Scientist: The target is a CARD domain-containing protein from Salarias fasciatus, or possibly one domain of it: MQAKKKLLSVRKDFIDRVSSSVVKELLDILLQREVINFNEKGQIQAKQQDRDVSEALIDMVLMKGEPACRIMTDAFCKLDRYLSADLKLT

The starting nanobody, numbered sequentially along its chain, is: QVQLQESGGGSVQAGGSLTLSCAASGYTSSPFSMGWFRQAPGKENEGVAAIYPSIGITTYADSVKGRFTISRDNAKDTVYLRMNSLKPEDTAIYYCASEGFDAFRSEDYKYWGQGTQVTVSS

A model of the two together, with the target as the first chain:
Amino acid sequence: MQAKKKLLSVRKDFIDRVSSSVVKELLDILLQREVINFNEKGQIQAKQQDRDVSEALIDMVLMKGEPACRIMTDAFCKLDRYLSADLKLT
Amino acid sequence: QVQLQESGGGSVQAGGSLTLSCAASGYTSSPFSMGWFRQAPGKENEGVAAIYPSIGITTYADSVKGRFTISRDNAKDTVYLRMNSLKPEDTAIYYCASEGFDAFRSEDYKYWGQGTQVTVSS
């Protein structure tokens, strides 16, 4: 249960603070790791504003459960070490 | 600070309709999830419906499928429960809740409203 609760606890800050470039890379990693499929990636990317894309990304991962949340958390920590450390994910 | 406020409860005859509203405040974006629970006298809390607004998923308890619809106002952080074909067994206090993982596990939800009474008479 740890990754799912941790990711939910930082959800607001993630949406407010994550860069669009990190979100784009996360989507590619999550697709490669088969956490999301091509249609789900497209659905997330179709949102009009960057904050809506970030929101749909983290919420899709939260819905998919603990393994998905663990994969996203690990990927995010590698892609943005400052923000992930500030959010206490490391 | 997140606050949830239900409204729209009342009395109606069996077969009638009511729509409940849940206004959420203190969010800068939509909550991860919002759900409706109900508690009849002497019974446990029962999940009724849940919505995950950013990804467009809704779910319903079997007892209300086809009769109840959960929806969200995109412009406002307000969630609705439209209840049609009401039965006496729908009589309960209805609670709005937010930020639960599992749609119908009340212990998963972080924020709760005060409840609104729905009474369905035969």
């Amino acid at each position: 249960m740890q990754a799912k609760k941790k990711l939910l606890s930082v959800r607001k800050d993630f949406i407010d603070r994550v860069s669009s470039s990190v979100v784009k890379e996360l989507l590619d990693i999550l697709l490669q790791r088969e956490v999301i499929n091509f249609n789900e990636k497209g659905q997330i990317q179709a949102k009009q504003q960057d904050r809506d894309v970030s929101e749909a990304l983290i919420d899709m991962v939260l819905m998919k459960g603990e393994p998905a949340c663990r994969i996203m958390t690990d990927a995010f920590c590698k892609l943005d070490r400052y923000l992930s450390a500030d959010l206490k994910l490391t | 600070q997140v606050q949830l406020q239900e409204s729209g409860g009342g009395s109606v005859q069996a077969g009638g309709s009511l729509t409940l509203s849940c206004a959420a405040s203190g969010y800068t974006s939509s909550p991860f999830s919002m759900g409706w629970f109900r508690q009849a006298p002497g019974k446990e809390n029962e999940g009724v419906a849940a919505i995950y607004p950013s990804i467009g998923i809704t779910t319903y308890a079997d007892s209300v499928k086809g009769r109840f619809t959960i929806s969200r106002d995109n412009a406002k952080d307000t969630v609705y429960l439209r209840m049609n074909s009401l039965k006496p067994e729908d009589t309960a206090i209805y609670y709005c809740a937010s930020e639960g993982f599992d749609a119908f596990r009340s212990e998963d939800y972080k924020y709760w409203g005060q409840g609104t009474q729905v009474t369905v008479s035969s």

Colleague: All structures and outcomes here are computed by a structural model, so they are plausible but unverified by measurement.

Scientist: What does F32M do in the nanobody's CDR1?

Colleague: The modelled interface deteriorates. F32 rests against the target's L8, R11, D59, L62 and M63, and with methionine the model cannot place the nanobody reliably. Methionine is also hydrophobic, so the patch may need the shape and rigidity of the ring. The starting design remains the baseline.

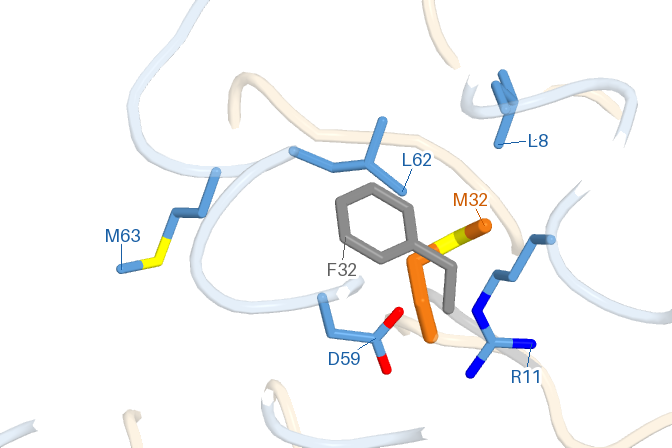
F32M, with the old side chain in gray, the new one in orange and the target's L8, R11, D59, L62 and M63 in blue. The close-ups each come from a single predicted structure, whose polar contacts are dashed; the text follows the consensus of the predictions, so the two can differ.

Scientist: How about T28K+F101D, in CDR1 and CDR3?

Colleague: That candidate is about level by the score. F101 lies against the target's K4, K5, L8 and L62, whereas D101 forms a salt bridge with K5 and still touches L8. T28 contacts the target's K12, but K28 sits near the like charge of its R51, with which the nanobody's S29 gains a hydrogen bond. Gains and losses may cancel, and neither mutation is kept.

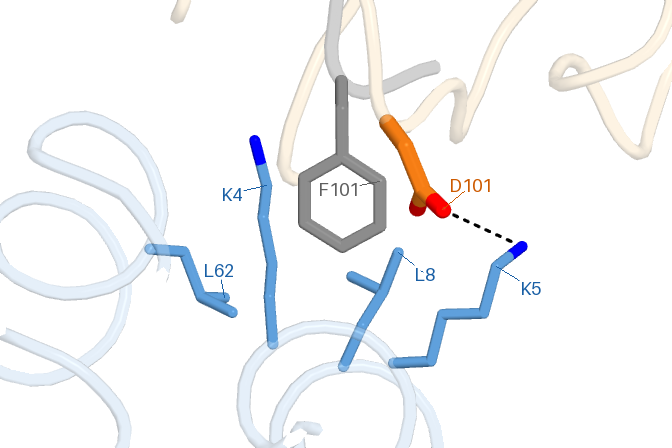
F101D beside the target's K4, K5, L8 and L62.

Scientist: And S54K, in CDR2?

Colleague: It is predicted to weaken binding greatly. S54 sits against the target's E55, hydrogen-bonds to D59 and makes a backbone hydrogen bond with K47. With lysine, no dependable binding arrangement emerges. A positive charge might seem to suit those acidic neighbours, but the space probably fits only a small side chain. Serine stays.

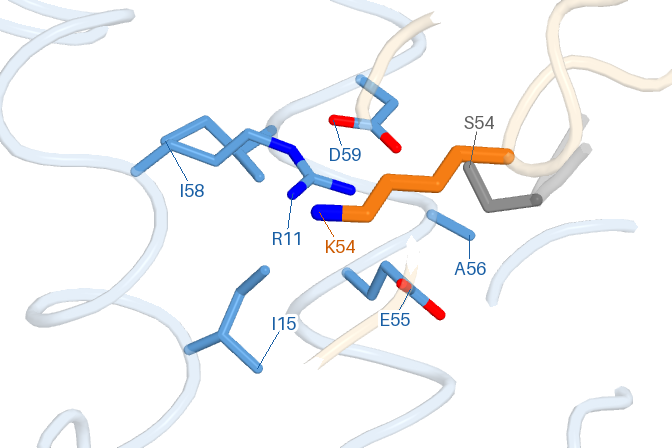
S54K laid onto the earlier design's pose, near the target's R11, E55, A56 and D59.

Scientist: What happens with P31D+Y52F?

Colleague: The modelled interface deteriorates sharply, and the nanobody's position becomes uncertain. In the baseline, P31 in CDR1 only grazes the target's R11, while Y52 in CDR2 leans on its M63. Losing proline could loosen the loop, or the tyrosine hydroxyl could matter, but the pair does not tell us which. Both mutations are dropped.

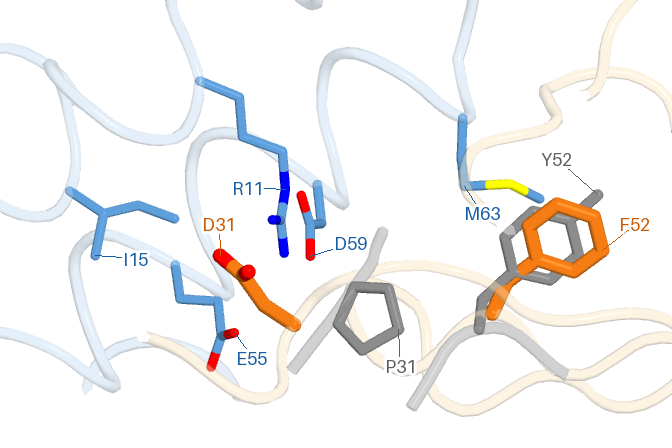
P31D+Y52F laid onto the earlier design's pose, with the target's R11, E55, D59 and M63.

Scientist: Does F32D+S54T change the picture?

Colleague: It is far inferior by the score, with no trustworthy placement. Aspartate would put a charge where F32 meets the target's L8, L62 and M63, and close to its acidic D59. Threonine keeps a hydroxyl but adds a methyl where S54 fits against the target's E55 and D59. Either could be responsible, and the baseline stands.

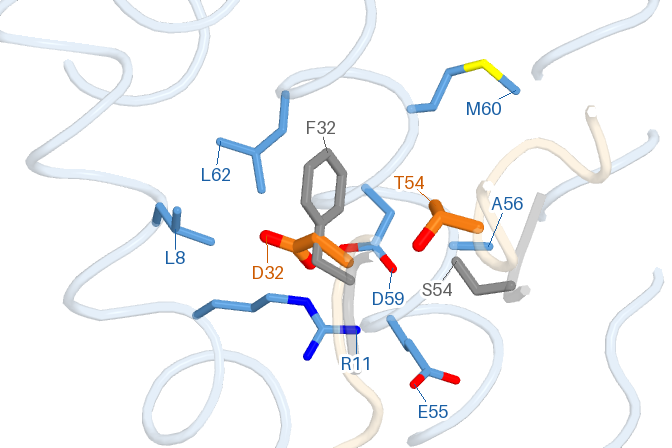
F32D+S54T laid onto the earlier design's pose, among the target's L8, R11, E55, D59 and L62.

Scientist: What about S29Y+D108E, in CDR1 and CDR3?

Colleague: The modelled interface improves. S29 only brushes the target's R11 and R51, whereas Y29 settles against its K12, plausibly laying the ring along the lysine's hydrocarbon stem. D108 has no steady contact, and E108 just reaches the target's K4. The nanobody's S30 loses a hydrogen bond to the target's E55, yet the pair comes out ahead and becomes the baseline.

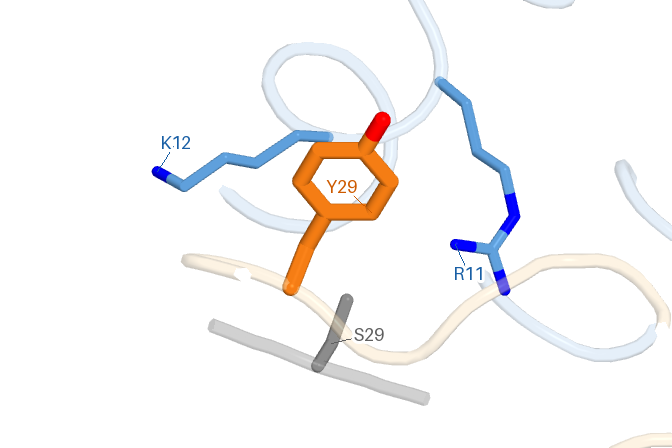
S29Y near the target's R11 and K12, with the old binder laid onto the new pose.

Scientist: From there, what does F101W do?

Colleague: Predicted binding weakens a great deal. F101 nestles against the target's K4, K5 and L8, and with tryptophan the model finds no convincing complex. The larger double ring probably does not fit there, so phenylalanine stays.

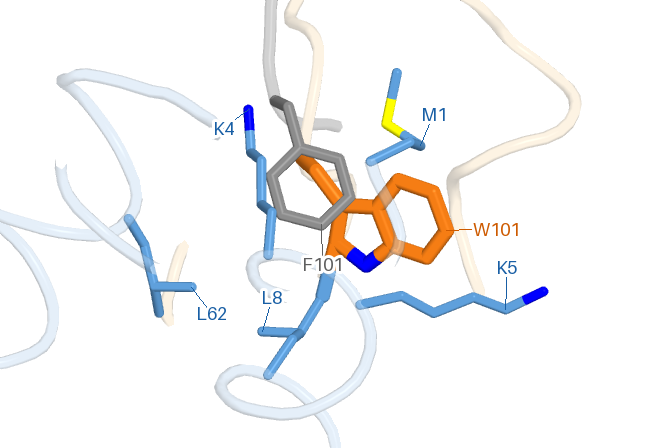
F101W with the target's M1, K4, K5, L8 and L62.

Scientist: How does F32K+S54H fare?

Colleague: Far worse by the score, and the binding geometry is unresolved. Lysine replaces the F32 ring with a flexible, charged chain beside the target's L8, L62 and M63. Histidine brings bulk where S54 bonds to the target's K47 and D59. Both positions also suffer when mutated singly, so either mutation may be enough, and neither is kept.

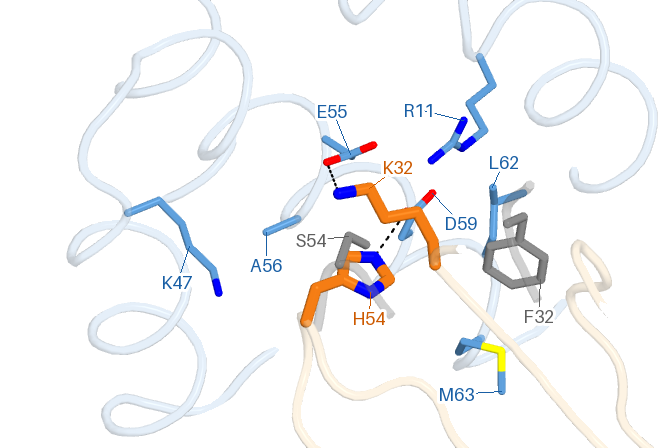
F32K+S54H near the target's R11, K47, E55, D59, L62 and M63.

Scientist: And P31K+F101P?

Colleague: There is a large deterioration in the modelled interface, leaving no reliable placement. K31 would bring a positive charge near the target's R11, which P31 lightly touches. P101 removes the ring that covers the target's K4, K5 and L8, and restricts the CDR3 backbone. The blame cannot be divided, and the baseline is unchanged.

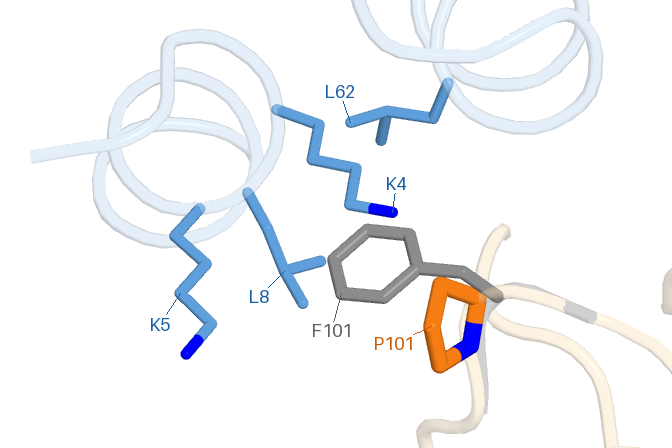
F101P laid onto the earlier design's pose, beside the target's K4, K5, L8 and L62.

Scientist: What does I55F do in CDR2?

Colleague: That candidate is inferior by the score. Phenylalanine touches the same target residues as isoleucine: A56, D59, M60 and M63. However, the neighbouring S54 loses its backbone hydrogen bond with the target's K47 and its contact with E55. The bigger ring seems to nudge the loop out of position, so I55 stays.

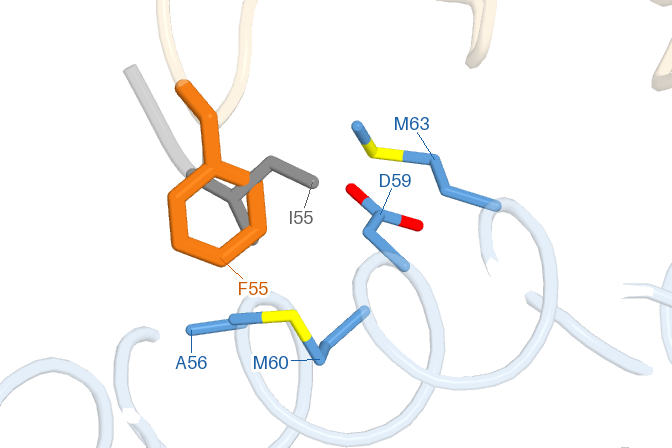
I55F against the target's A56, D59, M60 and M63.

Scientist: Then I55T+E99I?

Colleague: It is predicted to weaken binding severely, and the model cannot settle on a complex. Threonine is branched like isoleucine but smaller and polar, probably a poorer partner for the target's A56, M60 and M63. E99 in CDR3 only skims the target's L8, though replacing it could disturb its own loop. The effects are not separable, and both are discarded.

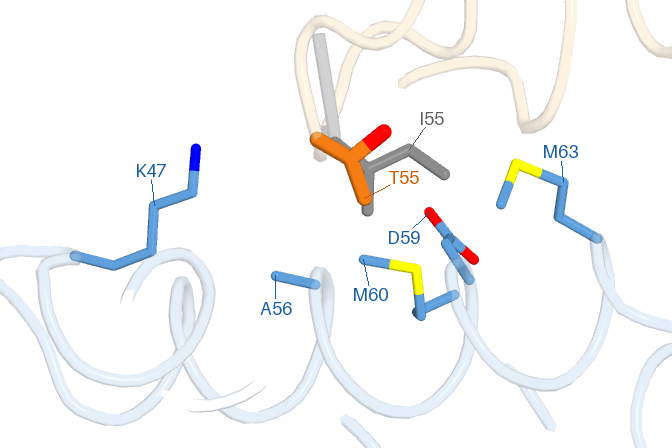
I55T with the target's K47, A56, D59, M60 and M63.

Scientist: What comes of F104L in CDR3?

Colleague: The modelled interface improves. Neither phenylalanine nor leucine has a steady target contact here. Elsewhere, F101 gains a backbone hydrogen bond with the target's K4, while F32 loses touch with its M63. The effect is presumably indirect, perhaps through the way CDR3 sits. L104 joins the baseline.

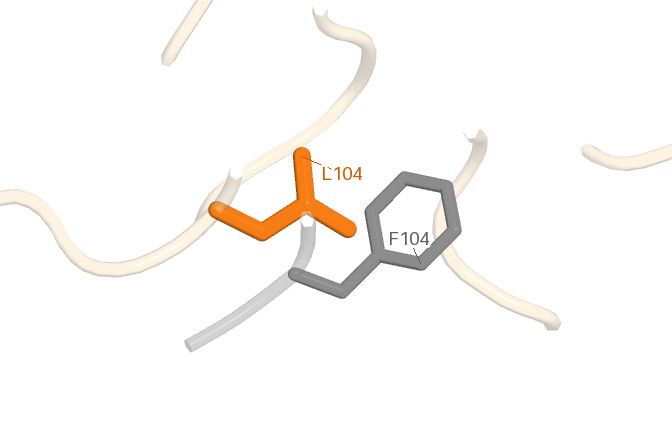
F104L, with no target residue close enough to be drawn.

Scientist: How about S30H+I57T, in CDR1 and CDR2?

Colleague: This candidate is superior by the score. H30 keeps the backbone hydrogen bonds that S30 makes with the target's R11 and E55, and its side chain both hydrogen-bonds to E55 and rests against it. I57 touches the target's M60, whereas T57 touches M63. The closer engagement of E55 is a plausible reason, but neither mutation appears alone. Both carry forward.

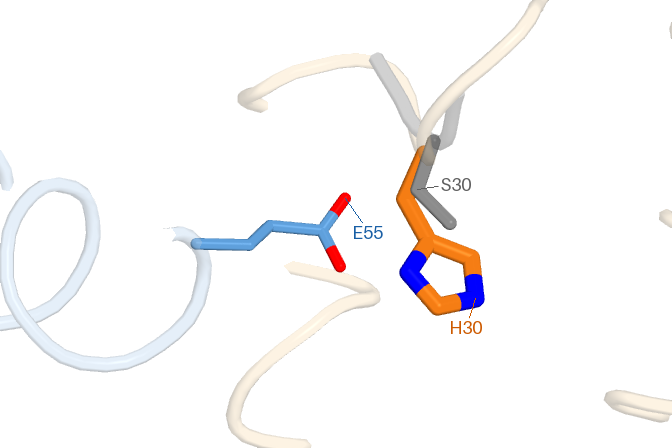
S30H beside the target's E55.

Scientist: What if position 29 goes back, with Y29S?

Colleague: Binding is predicted to weaken. In the current baseline, Y29 lies against the target's I15, D16 and R51 and hydrogen-bonds to D16. Serine makes only glancing contact with the target's R11, R51 and E55. This isolates the tyrosine and suggests that its reach and broad ring contribute in their own right, so it stays.

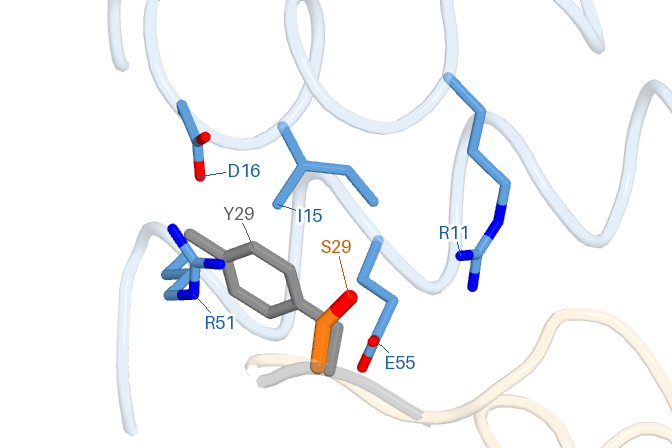
Y29S with the target's R11, I15, D16, R51 and E55.

Scientist: And D102E, in CDR3?

Colleague: It improves the modelled interface. D102 forms a salt bridge with the target's K4, while E102 gives that up and only brushes its M1. The contacts do not explain the gain. E102 enters the baseline.

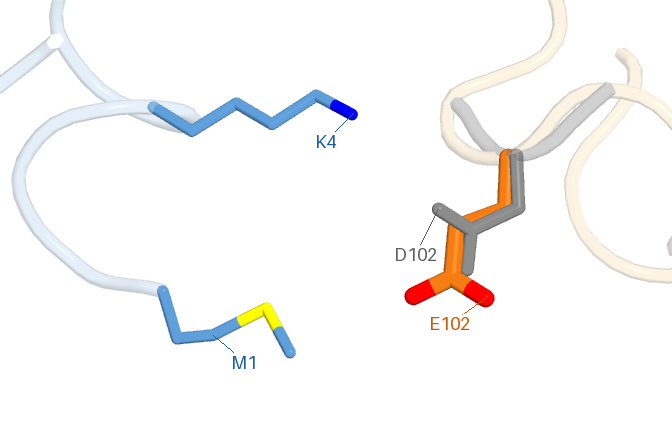
D102E near the target's M1 and K4.

Scientist: What does Y29P do?

Colleague: By the score it is much inferior. Y29 spans the target's K12, I15, D16 and R51 and hydrogen-bonds to D16. Proline retains only the contacts with K12 and I15. Like serine, it is too short to stand in for tyrosine, and its constrained backbone may also distort CDR1. Tyrosine stays.

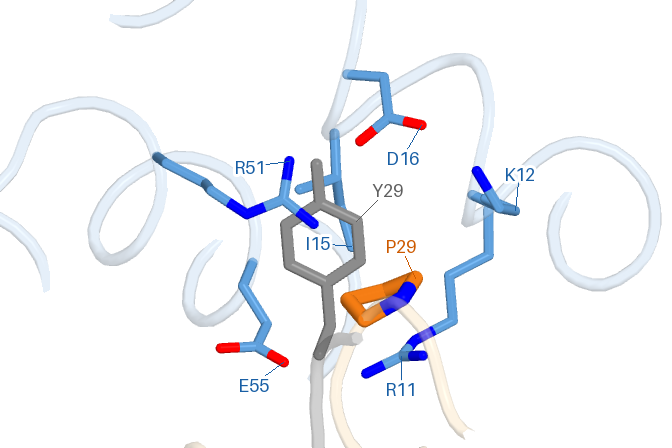
Y29P among the target's R11, K12, I15, D16, R51 and E55.

Scientist: Which design is best overall?

Colleague: The one with S29Y+S30H+I57T+D102E+F104L+D108E. It is far superior to the start by the score, and its interface is predicted with confidence: QVQLQESGGGSVQAGGSLTLSCAASGYTYHPFSMGWFRQAPGKENEGVAAIYPSIGTTTYADSVKGRFTISRDNAKDTVYLRMNSLKPEDTAIYYCASEGFEALRSEEYKYWGQGTQVTVSS

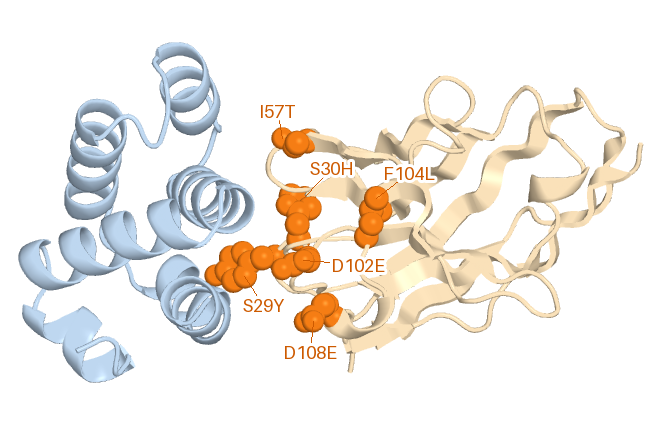
The final complex, with the target in pale blue, the nanobody in pale orange and the side chains that differ from the start as orange spheres.

Scientist: So what does this target want from a binder?

Colleague: The predictions favor close-fitting hydrophobic side chains on its helices, with hydrogen bonds alongside. In CDR1, that means phenylalanine at 32 against the target's L8, L62 and M63, and tyrosine at 29 covering its K12, I15 and R51 and bonding to D16. Histidine at 30 engages the target's E55, though its benefit is seen only together with T57.

In CDR2, they favor a small serine at 54 bonding to the target's K47 and D59, and isoleucine at 55 against its A56, M60 and M63. The nanobody's Y52 and T57 also meet M63. In CDR3, F101 covers the target's M1, K4, K5 and L8, although aspartate there is tolerated alongside T28K. L104 and E102 help without an evident direct contact to account for it.

The predictions argue against extra bulk at nanobody positions 54, 55 and 101, and against giving up the rings at 29 and 32. They also counsel caution with P31, which is only ever replaced in pairs that fare badly. Charge matching alone is a poor guide: lysine at 54 does badly beside acidic target residues, while position 102 does better after losing a salt bridge.